# Shaping a minibinder against a NifU N-terminal domain protein

Target sequence: MSAPNAYGYPGPIWARFSAPTHVGDLDRPQGRLLLVEVGSPSAKSLLRLQLDLVDGGVAAARFKAYGCPTTIAVGEWLAAWLEHNTVARWPDLHAMQIREALEIPDDRAHCALMGEDAVRALHQQVAA

Starting binder sequence: SREILEELAELVVERLERRGIPLAIFSPREQGIIIAEEIFARQGVDIYSAPRSERRRIIEEAI

A model of the two together, with the target as the first chain:
Amino acid sequence: MSAPNAYGYPGPIWARFSAPTHVGDLDRPQGRLLLVEVGSPSAKSLLRLQLDLVDGGVAAARFKAYGCPTTIAVGEWLAAWLEHNTVARWPDLHAMQIREALEIPDDRAHCALMGEDAVRALHQQVAA
Amino acid sequence: SREILEELAELVVERLERRGIPLAIFSPREQGIIIAEEIFARQGVDIYSAPRSERRRIIEEAI
């Protein structure tokens, strides 16, 4: 049973905050390890992603986050999304997609932008 | 004061651990402070003026 949602967080945020399955580190990548960090401690919002890139696909993705429940939910959503979307799809991801999927309110829109920034930074590493 | 935030951070960390939420994000204590501040802001309750029992109740109901 998921925990009570006393704040009225959107369901998609609460589900991911309360029961994330992609938090942590990658131990032994099979292919190319990619790592990105976006945000800052001064913004009270940091997102770190690690992923194991194998032949243009993501075999595993993990994240760590420093921030509110919305930041954590973005990390979890994005890690799962990366595991189901090849590199060719990464330019298609926009912050509005993340906002809509998680029902992120206006005052937390920056969390969705962090997610977009993370994927853009990962894509730049792949192109290098 | 700092003691109040540290006590709240410890409570938040304890509650997240009970839910199985990994706390090896970067700094569990700082993560606890951020979450506590958001919880209180959304409730419209000032951390420093609320009684200790009310602060604990607010966290326990949220997490």

The target is a NIF system FeS cluster assembly NifU N-terminal domain-containing protein from Nevskiaceae. Its site includes a loop bearing Tyr7 and Tyr9, a strand from Phe63 to Tyr66, the adjoining Gly67, Cys68 and Pro69, and charged residues such as Lys44, Asp107 and Arg108.

The binder has 63 residues and three helices. It starts without a reliable position on the target, so its original contacts cannot be assigned. Nothing here is measured in an assay: structures and binding effects alike are a model's predictions. Each variant is made from, and compared with, the best design so far, called the incumbent. Substitutions always refer to the binder.

## The binder's loop and surrounding helices

What happens with Ile25→Leu + Ala62→Ser, in the loop and third helix?

Result: Predicted binding is essentially unchanged, and the starting design stays. Leu25 rests against target Arg48 and Lys64, and Ser62 against target Tyr7, but these contacts bring no clear advantage.

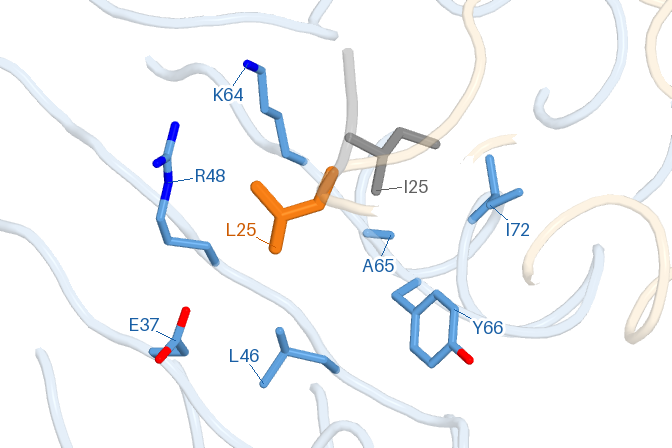
Ile25→Leu near target Arg48, Lys64 and Tyr66, with the old side chain gray, the new one orange and target residues blue. Throughout, dashed lines are the polar contacts of just the one model drawn; only those that persist from model to model count as bonds in the text.

How does Ile21→Thr + Glu38→Arg + Arg42→Leu + Ala62→Glu fare?

Result: Predicted affinity falls. Charge changes at three positions, but without a dependable pose the cause is unclear.

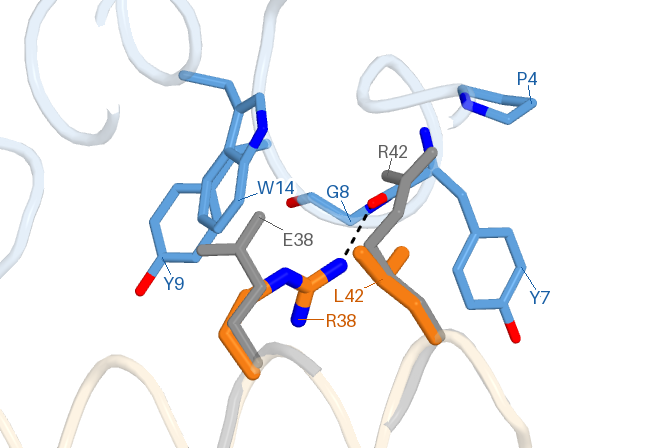
Glu38→Arg + Arg42→Leu, with target Tyr7, Tyr9 and Trp14.

What about Leu8→Ile + Ile25→Ala + Ile34→Glu?

Result: Predicted binding is about the same, so the incumbent remains. Glu34 lies against target Lys44, Tyr66 and Gly67, hydrogen-bonding to the tyrosine. Ala25 only grazes the target strand, and Ile8 makes no lasting contact.

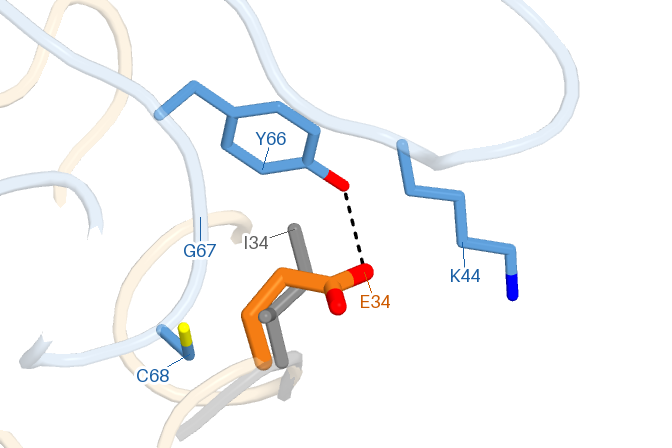
Ile34→Glu beside target Lys44, Tyr66, Gly67 and Cys68.

What follows from Pro22→Val + Gln31→Tyr, which frees the loop's backbone and adds an aromatic ring to the second helix?

Result: Predicted binding is reduced. The binder's placement stays uncertain, leaving no contacts to explain why.

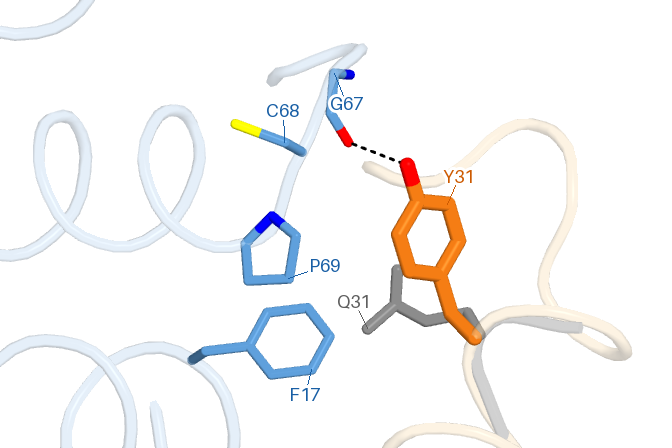
Gln31→Tyr, with target Phe17, Gly67, Cys68 and Pro69.

How does the second helix take Ile34→His + Gln43→Lys?

Result: Predicted affinity falls. The variant gives up a hydrophobic side chain and adds a positive charge, but offers no trustworthy pose in which to judge either change.

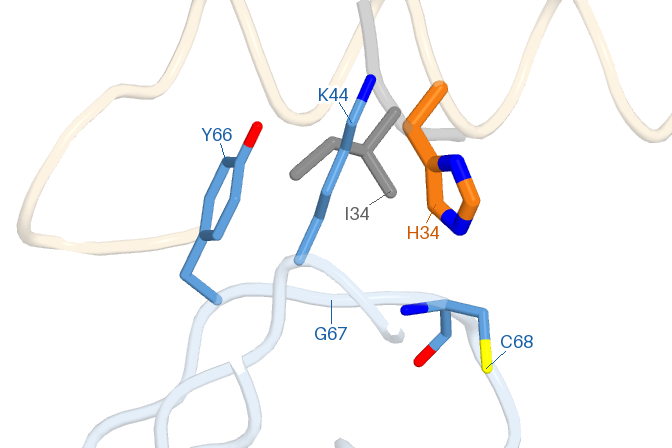
Ile34→His near target Lys44, Tyr66 and Cys68.

What does Ile21→Asp + Ala24→Tyr + Ile39→Tyr + Ala62→Glu do?

Result: With these added acids and rings, predicted binding is reduced. The interface remains undefined.

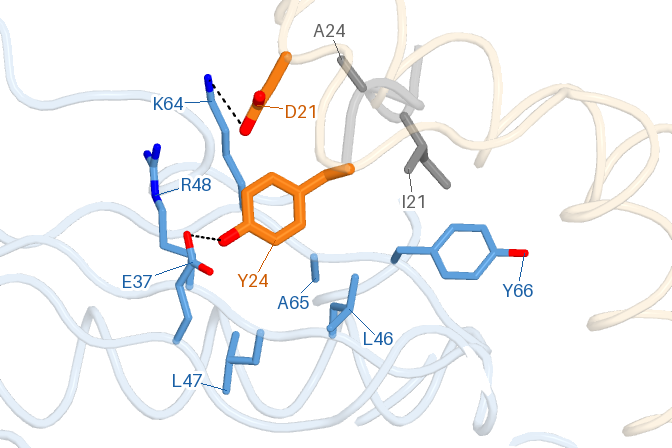
Ala24→Tyr + Ile21→Asp, with target Arg48, Lys64, Ala65 and Tyr66.

What if side chains shrink, as in Phe26→Leu + Ile39→Ser + Gln43→Asn?

Result: Predicted affinity falls. Lost hydrophobic surface may matter, though there is no settled pose to support that inference.

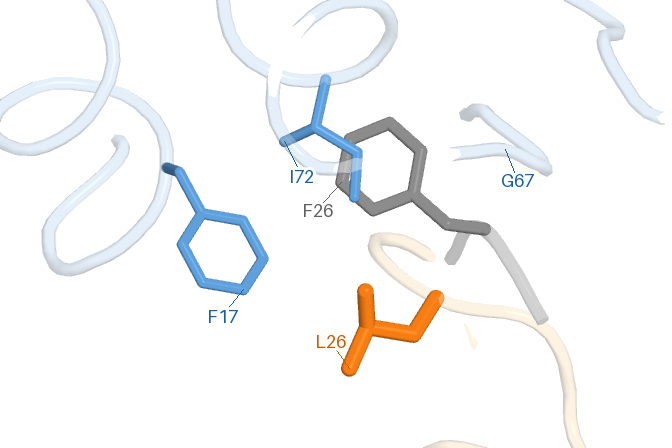
Phe26→Leu, with target Phe17, Gly67 and Ile72.

How does Gln43→Trp + Glu61→Ser compare?

Result: Predicted binding is reduced. Neither new side chain can be placed on the target with confidence.

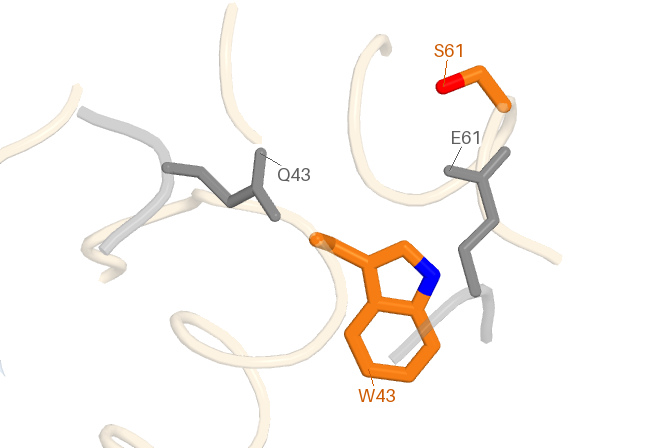
Gln43→Trp + Glu61→Ser, with no target residue near enough to draw.

What comes of Phe26→Ala + Ile35→Ser + Glu38→Tyr?

Result: Predicted affinity falls. Trimming two hydrophobic residues could cost packing, but no reliable complex emerges to check this.

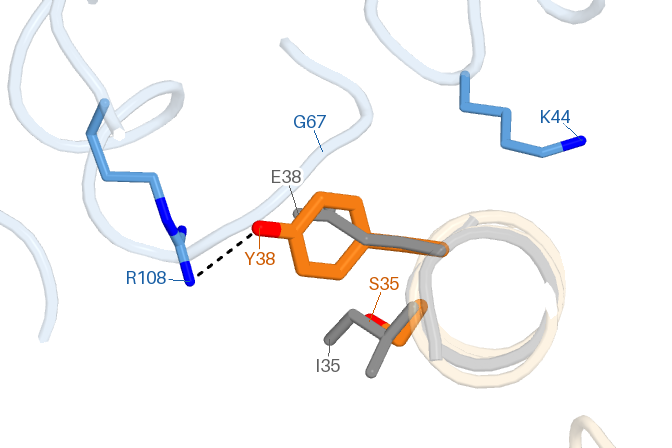
Glu38→Tyr + Ile35→Ser, with target Lys44, Gly67 and Arg108.

What is the effect of Glu30→Asp + Ile35→Ala + Glu37→Thr + Ala62→Asp?

Result: Predicted binding is reduced, with no defined contacts to account for it. The starting design is still the incumbent.

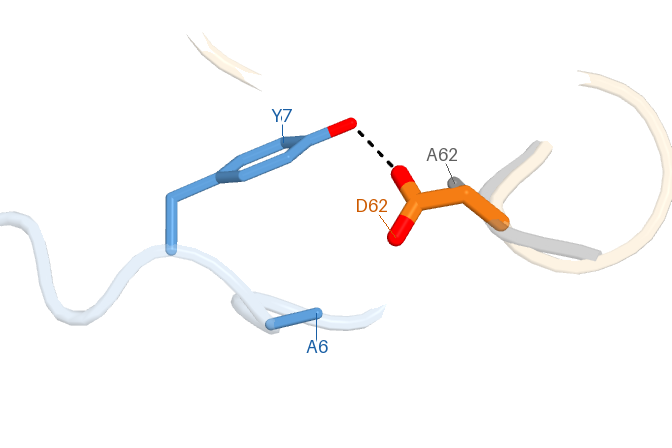
Ala62→Asp, with target Ala6 and Tyr7.

## The second helix and the target around Cys68

What do the chemically conservative substitutions Leu16→Met + Glu38→Asp bring?

Result: Predicted affinity rises sharply, and this variant becomes the incumbent. In a now well-defined pose, Asp38 hydrogen-bonds to target Tyr9, nestles against target Cys68 and Pro69, and forms a salt bridge with target Arg108. Met16 has no persistent contact. Aspartate is one methylene shorter than glutamate and plausibly holds its carboxylate at a better distance from these partners, although the two substitutions are not tested separately.

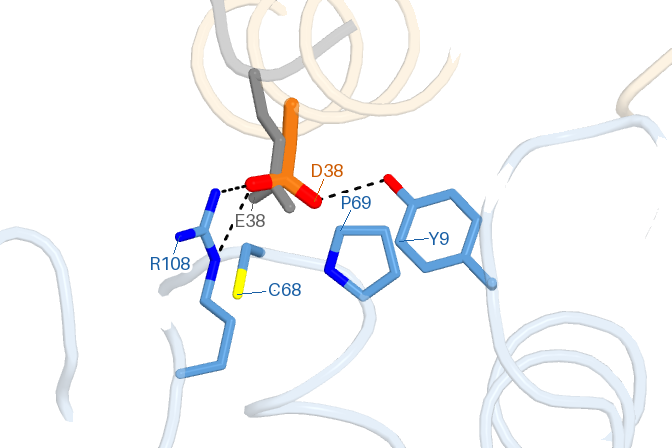
Glu38→Asp among target Tyr9, Cys68, Pro69 and Arg108.

What happens with Gln31→Met + Ile34→Leu + Glu37→Ser + Arg42→Glu? In the incumbent, Gln31 hydrogen-bonds to the backbone of target Gly67, Ile34 lies across target Lys44 and Tyr66 through Cys68, and Glu37 has no regular partner. Arg42 contacts target Gly8 and Tyr9 and pairs with target Asp107, though it is also near target Arg108.

Result: Predicted binding is greatly reduced, and the defined pose is lost. Reversing the charge at position 42 probably turns attraction to target Asp107 into repulsion. Methionine also cannot donate glutamine's hydrogen bond, and leucine branches differently from isoleucine, so the blame may be shared.

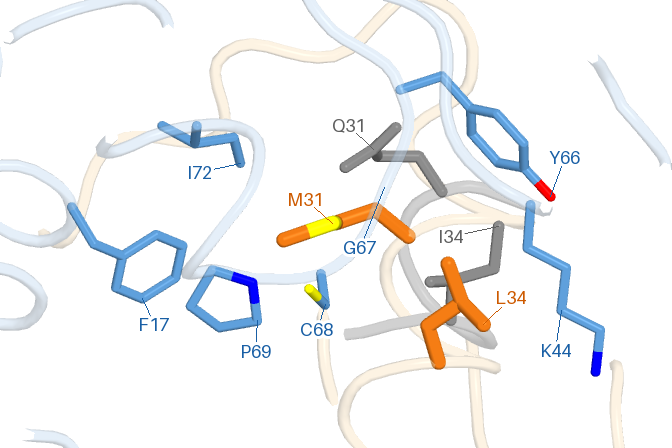
Ile34→Leu + Gln31→Met near target Phe17, Lys44, Tyr66 and Gly67.

## The target's strand and N-terminal loop

How does Ile25→Leu + Gln31→Thr fare? Ile25 sits against target Arg48, Lys64 and Ala65, while Gln31 bonds to the backbone of target Gly67.

Result: Predicted affinity falls. Leu25 meets target Leu46, Arg48 and Lys64, but Thr31 only brushes target Tyr66 and Gly67, apparently too short to keep the hydrogen bond. Binder Leu23 also loses contact with target Val23 and Ile72. These losses may hurt here because little compensates for them.

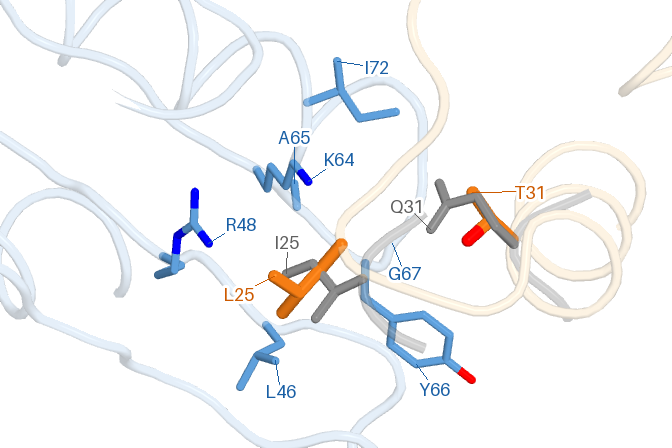
Ile25→Leu + Gln31→Thr along target Arg48, Lys64, Tyr66 and Gly67.

What about Arg19→Asn + Glu61→Ile? Arg19 touches target Ser18 and hydrogen-bonds to its backbone, and Glu61 has a backbone hydrogen bond with target Tyr7.

Result: Predicted binding is reduced. Asn19 makes no consistent contact, Ile61 leans on target Tyr7 without the hydrogen bond, and binder Leu23 leaves target Val23. The loss of polar links is a likely cause.

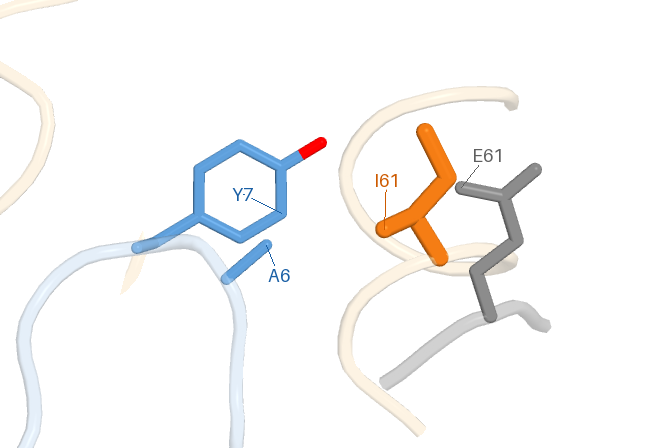
Glu61→Ile beside target Ala6 and Tyr7.

## The binder's second helix, loop and supporting positions

What does Ile34→Ala + Asp38→Glu do? Ile34 covers target Lys44 and Tyr66 through Cys68, and Asp38 engages target Tyr9, Cys68, Pro69 and Arg108.

Result: Predicted affinity falls steeply, and the binder can no longer be placed reliably. Binder Met16 is still present, so it is not sufficient to hold the pose. This fits a preference for the shorter acid at 38, but stripping the hydrophobic bulk from 34 could be equally damaging.

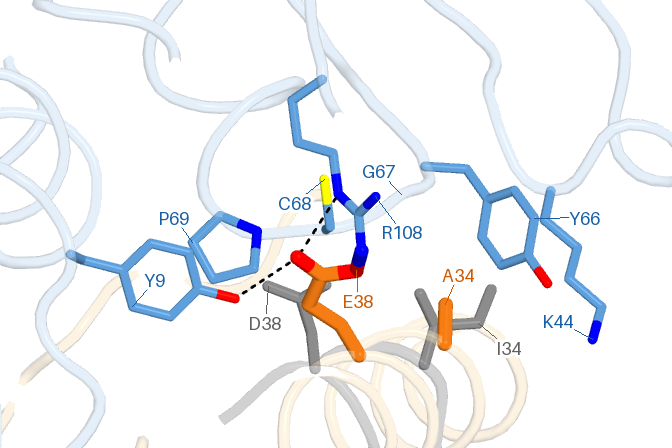
Asp38→Glu + Ile34→Ala, with target Tyr9, Lys44, Tyr66 and Arg108.

How does Val13→Ile + Gln31→Thr + Ala41→Glu + Gln43→Ala compare? Val13 and Ala41 have no stable contacts, Gln31 bonds to target Gly67, and Gln43 rests on target Tyr7.

Result: Predicted binding is improved, and all four substitutions carry forward. Glu41 forms a salt bridge with target Arg108, despite lying near the like charge of target Asp107. Ala43 keeps the contact with target Tyr7, Thr31 skims target Ala65 through Gly67, and Ile13 has no regular partner.

The pose also shifts. Binder Arg19, Pro22 and Ala24 gain contacts with target Pro4, Pro20 and Val23 respectively, while Arg19 loses its bond to target Ser18 and binder Leu23 leaves target Val23 and Ile72. Since Thr31 also appears in an earlier rejected variant, the new salt bridge and rearranged packing seem the likelier sources of the gain.

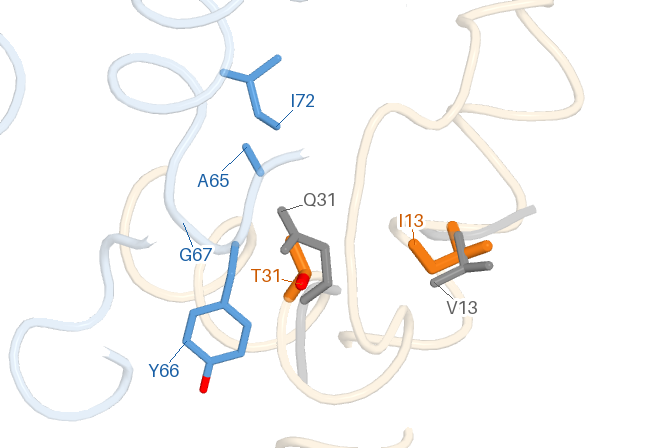
Gln31→Thr + Val13→Ile, with target Ala65, Tyr66, Gly67 and Ile72.

What follows from Ile25→Leu + Phe26→Leu + Ser27→Asp? Ile25 lightly touches target Lys64, Ala65 and Ile72. Phe26 lies against target Arg48 and Lys64 through Tyr66, bonding backbone to backbone with target Ala65, and Ser27 contacts target Tyr66.

Result: Predicted affinity rises, giving a new incumbent. The new residues keep the same partners, and binder Thr31 settles against target Tyr66. Position 26 evidently needs no aromatic ring, and its backbone bond survives the exchange. A subtly better fit is possible, but the contacts explain little. Both leucines appear in earlier rejected variants, so their value may depend on context.

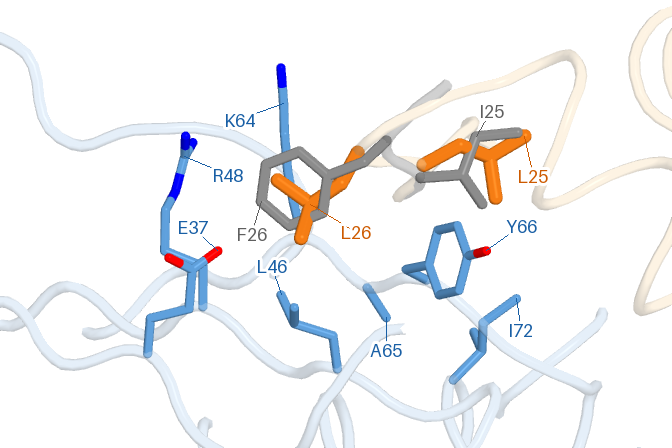
Phe26→Leu + Ile25→Leu beside target Arg48, Lys64, Ala65 and Tyr66.

What if two charges are removed by Asp38→Leu + Glu41→Gln? Both acids pair with target Arg108, and Asp38 also bonds to target Tyr9 and touches target Cys68 and Pro69.

Result: Predicted binding is greatly reduced, and no dependable pose remains. Neither replacement can form a salt bridge, and leucine's side chain cannot hydrogen-bond. This suggests that the polar cluster anchors the binder, without separating the roles of the two acids.

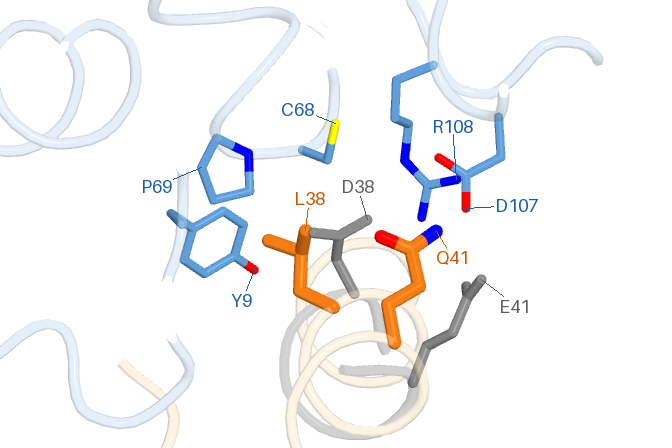
Asp38→Leu + Glu41→Gln, with target Tyr9, Pro69, Asp107 and Arg108.

What comes of Glu17→Lys + Gly32→Ala, at helical positions with no sustained target contact?

Result: Predicted binding is improved, and both substitutions are kept. Neither new residue engages the target, and binder Asp27 loses its contact with target Tyr66, so the contacts do not explain the gain. Alanine favors helices more than glycine does and may steady the second helix, while Lys17 could alter the binder's charge balance.

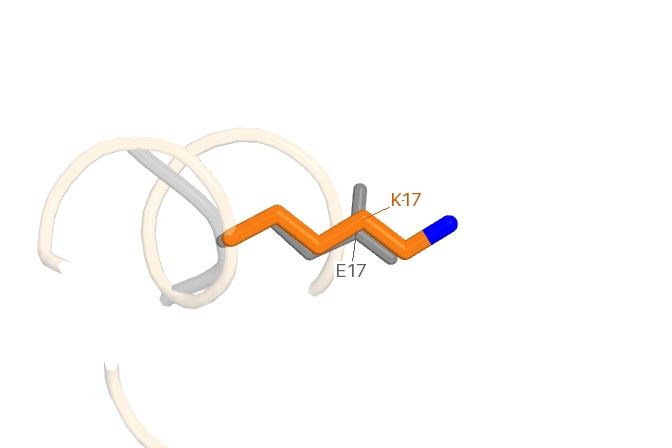
Glu17→Lys, with no target residue near enough to draw.

## The whole interface

This last variant is the best overall, with predicted binding far better than at the start and a confidently modelled interface. It carries Val13→Ile + Leu16→Met + Glu17→Lys + Ile25→Leu + Phe26→Leu + Ser27→Asp + Gln31→Thr + Gly32→Ala + Glu38→Asp + Ala41→Glu + Gln43→Ala.

Final binder sequence: SREILEELAELVIERMKRRGIPLALLDPRETAIIIAEDIFERAGVDIYSAPRSERRRIIEEAI

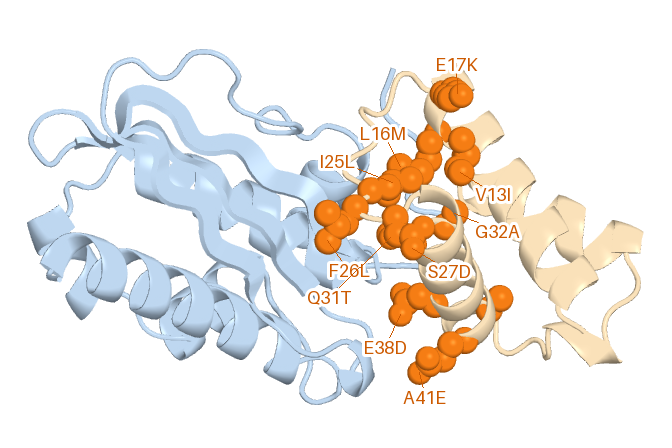
The final complex, with the target pale blue, the binder pale orange and side chains that differ from the start as orange spheres.

What does this target want from a binder?

The predictions favor a second helix with carefully placed charges: a short acid at binder position 38 for target Tyr9 and Arg108, and probably another acid at 41 for the same arginine. Alongside them, binder Arg42 bonds to the backbone of target Tyr7 and Gly8, and binder Glu37 pairs with target Lys44.

Around these, the favored design supplies hydrophobic packing. Binder Ile34 covers target Tyr66 through Cys68, and binder Ile35 meets target Phe17 and Pro69. In the loop, nonpolar Ala24 and Leu26 lie along the target strand, each bonding backbone to backbone with target Ala65. Binder Ile39, Ala43, Ile58 and Ala62 surround target Tyr7, with binder Glu61 adding a hydrogen bond.

The predictions argue against neutralizing the acids at 38 and 41, lengthening 38 while shrinking 34, and probably reversing the charge at 42. Because every variant combines substitutions, these preferences are firmer for groups of positions than for any single residue.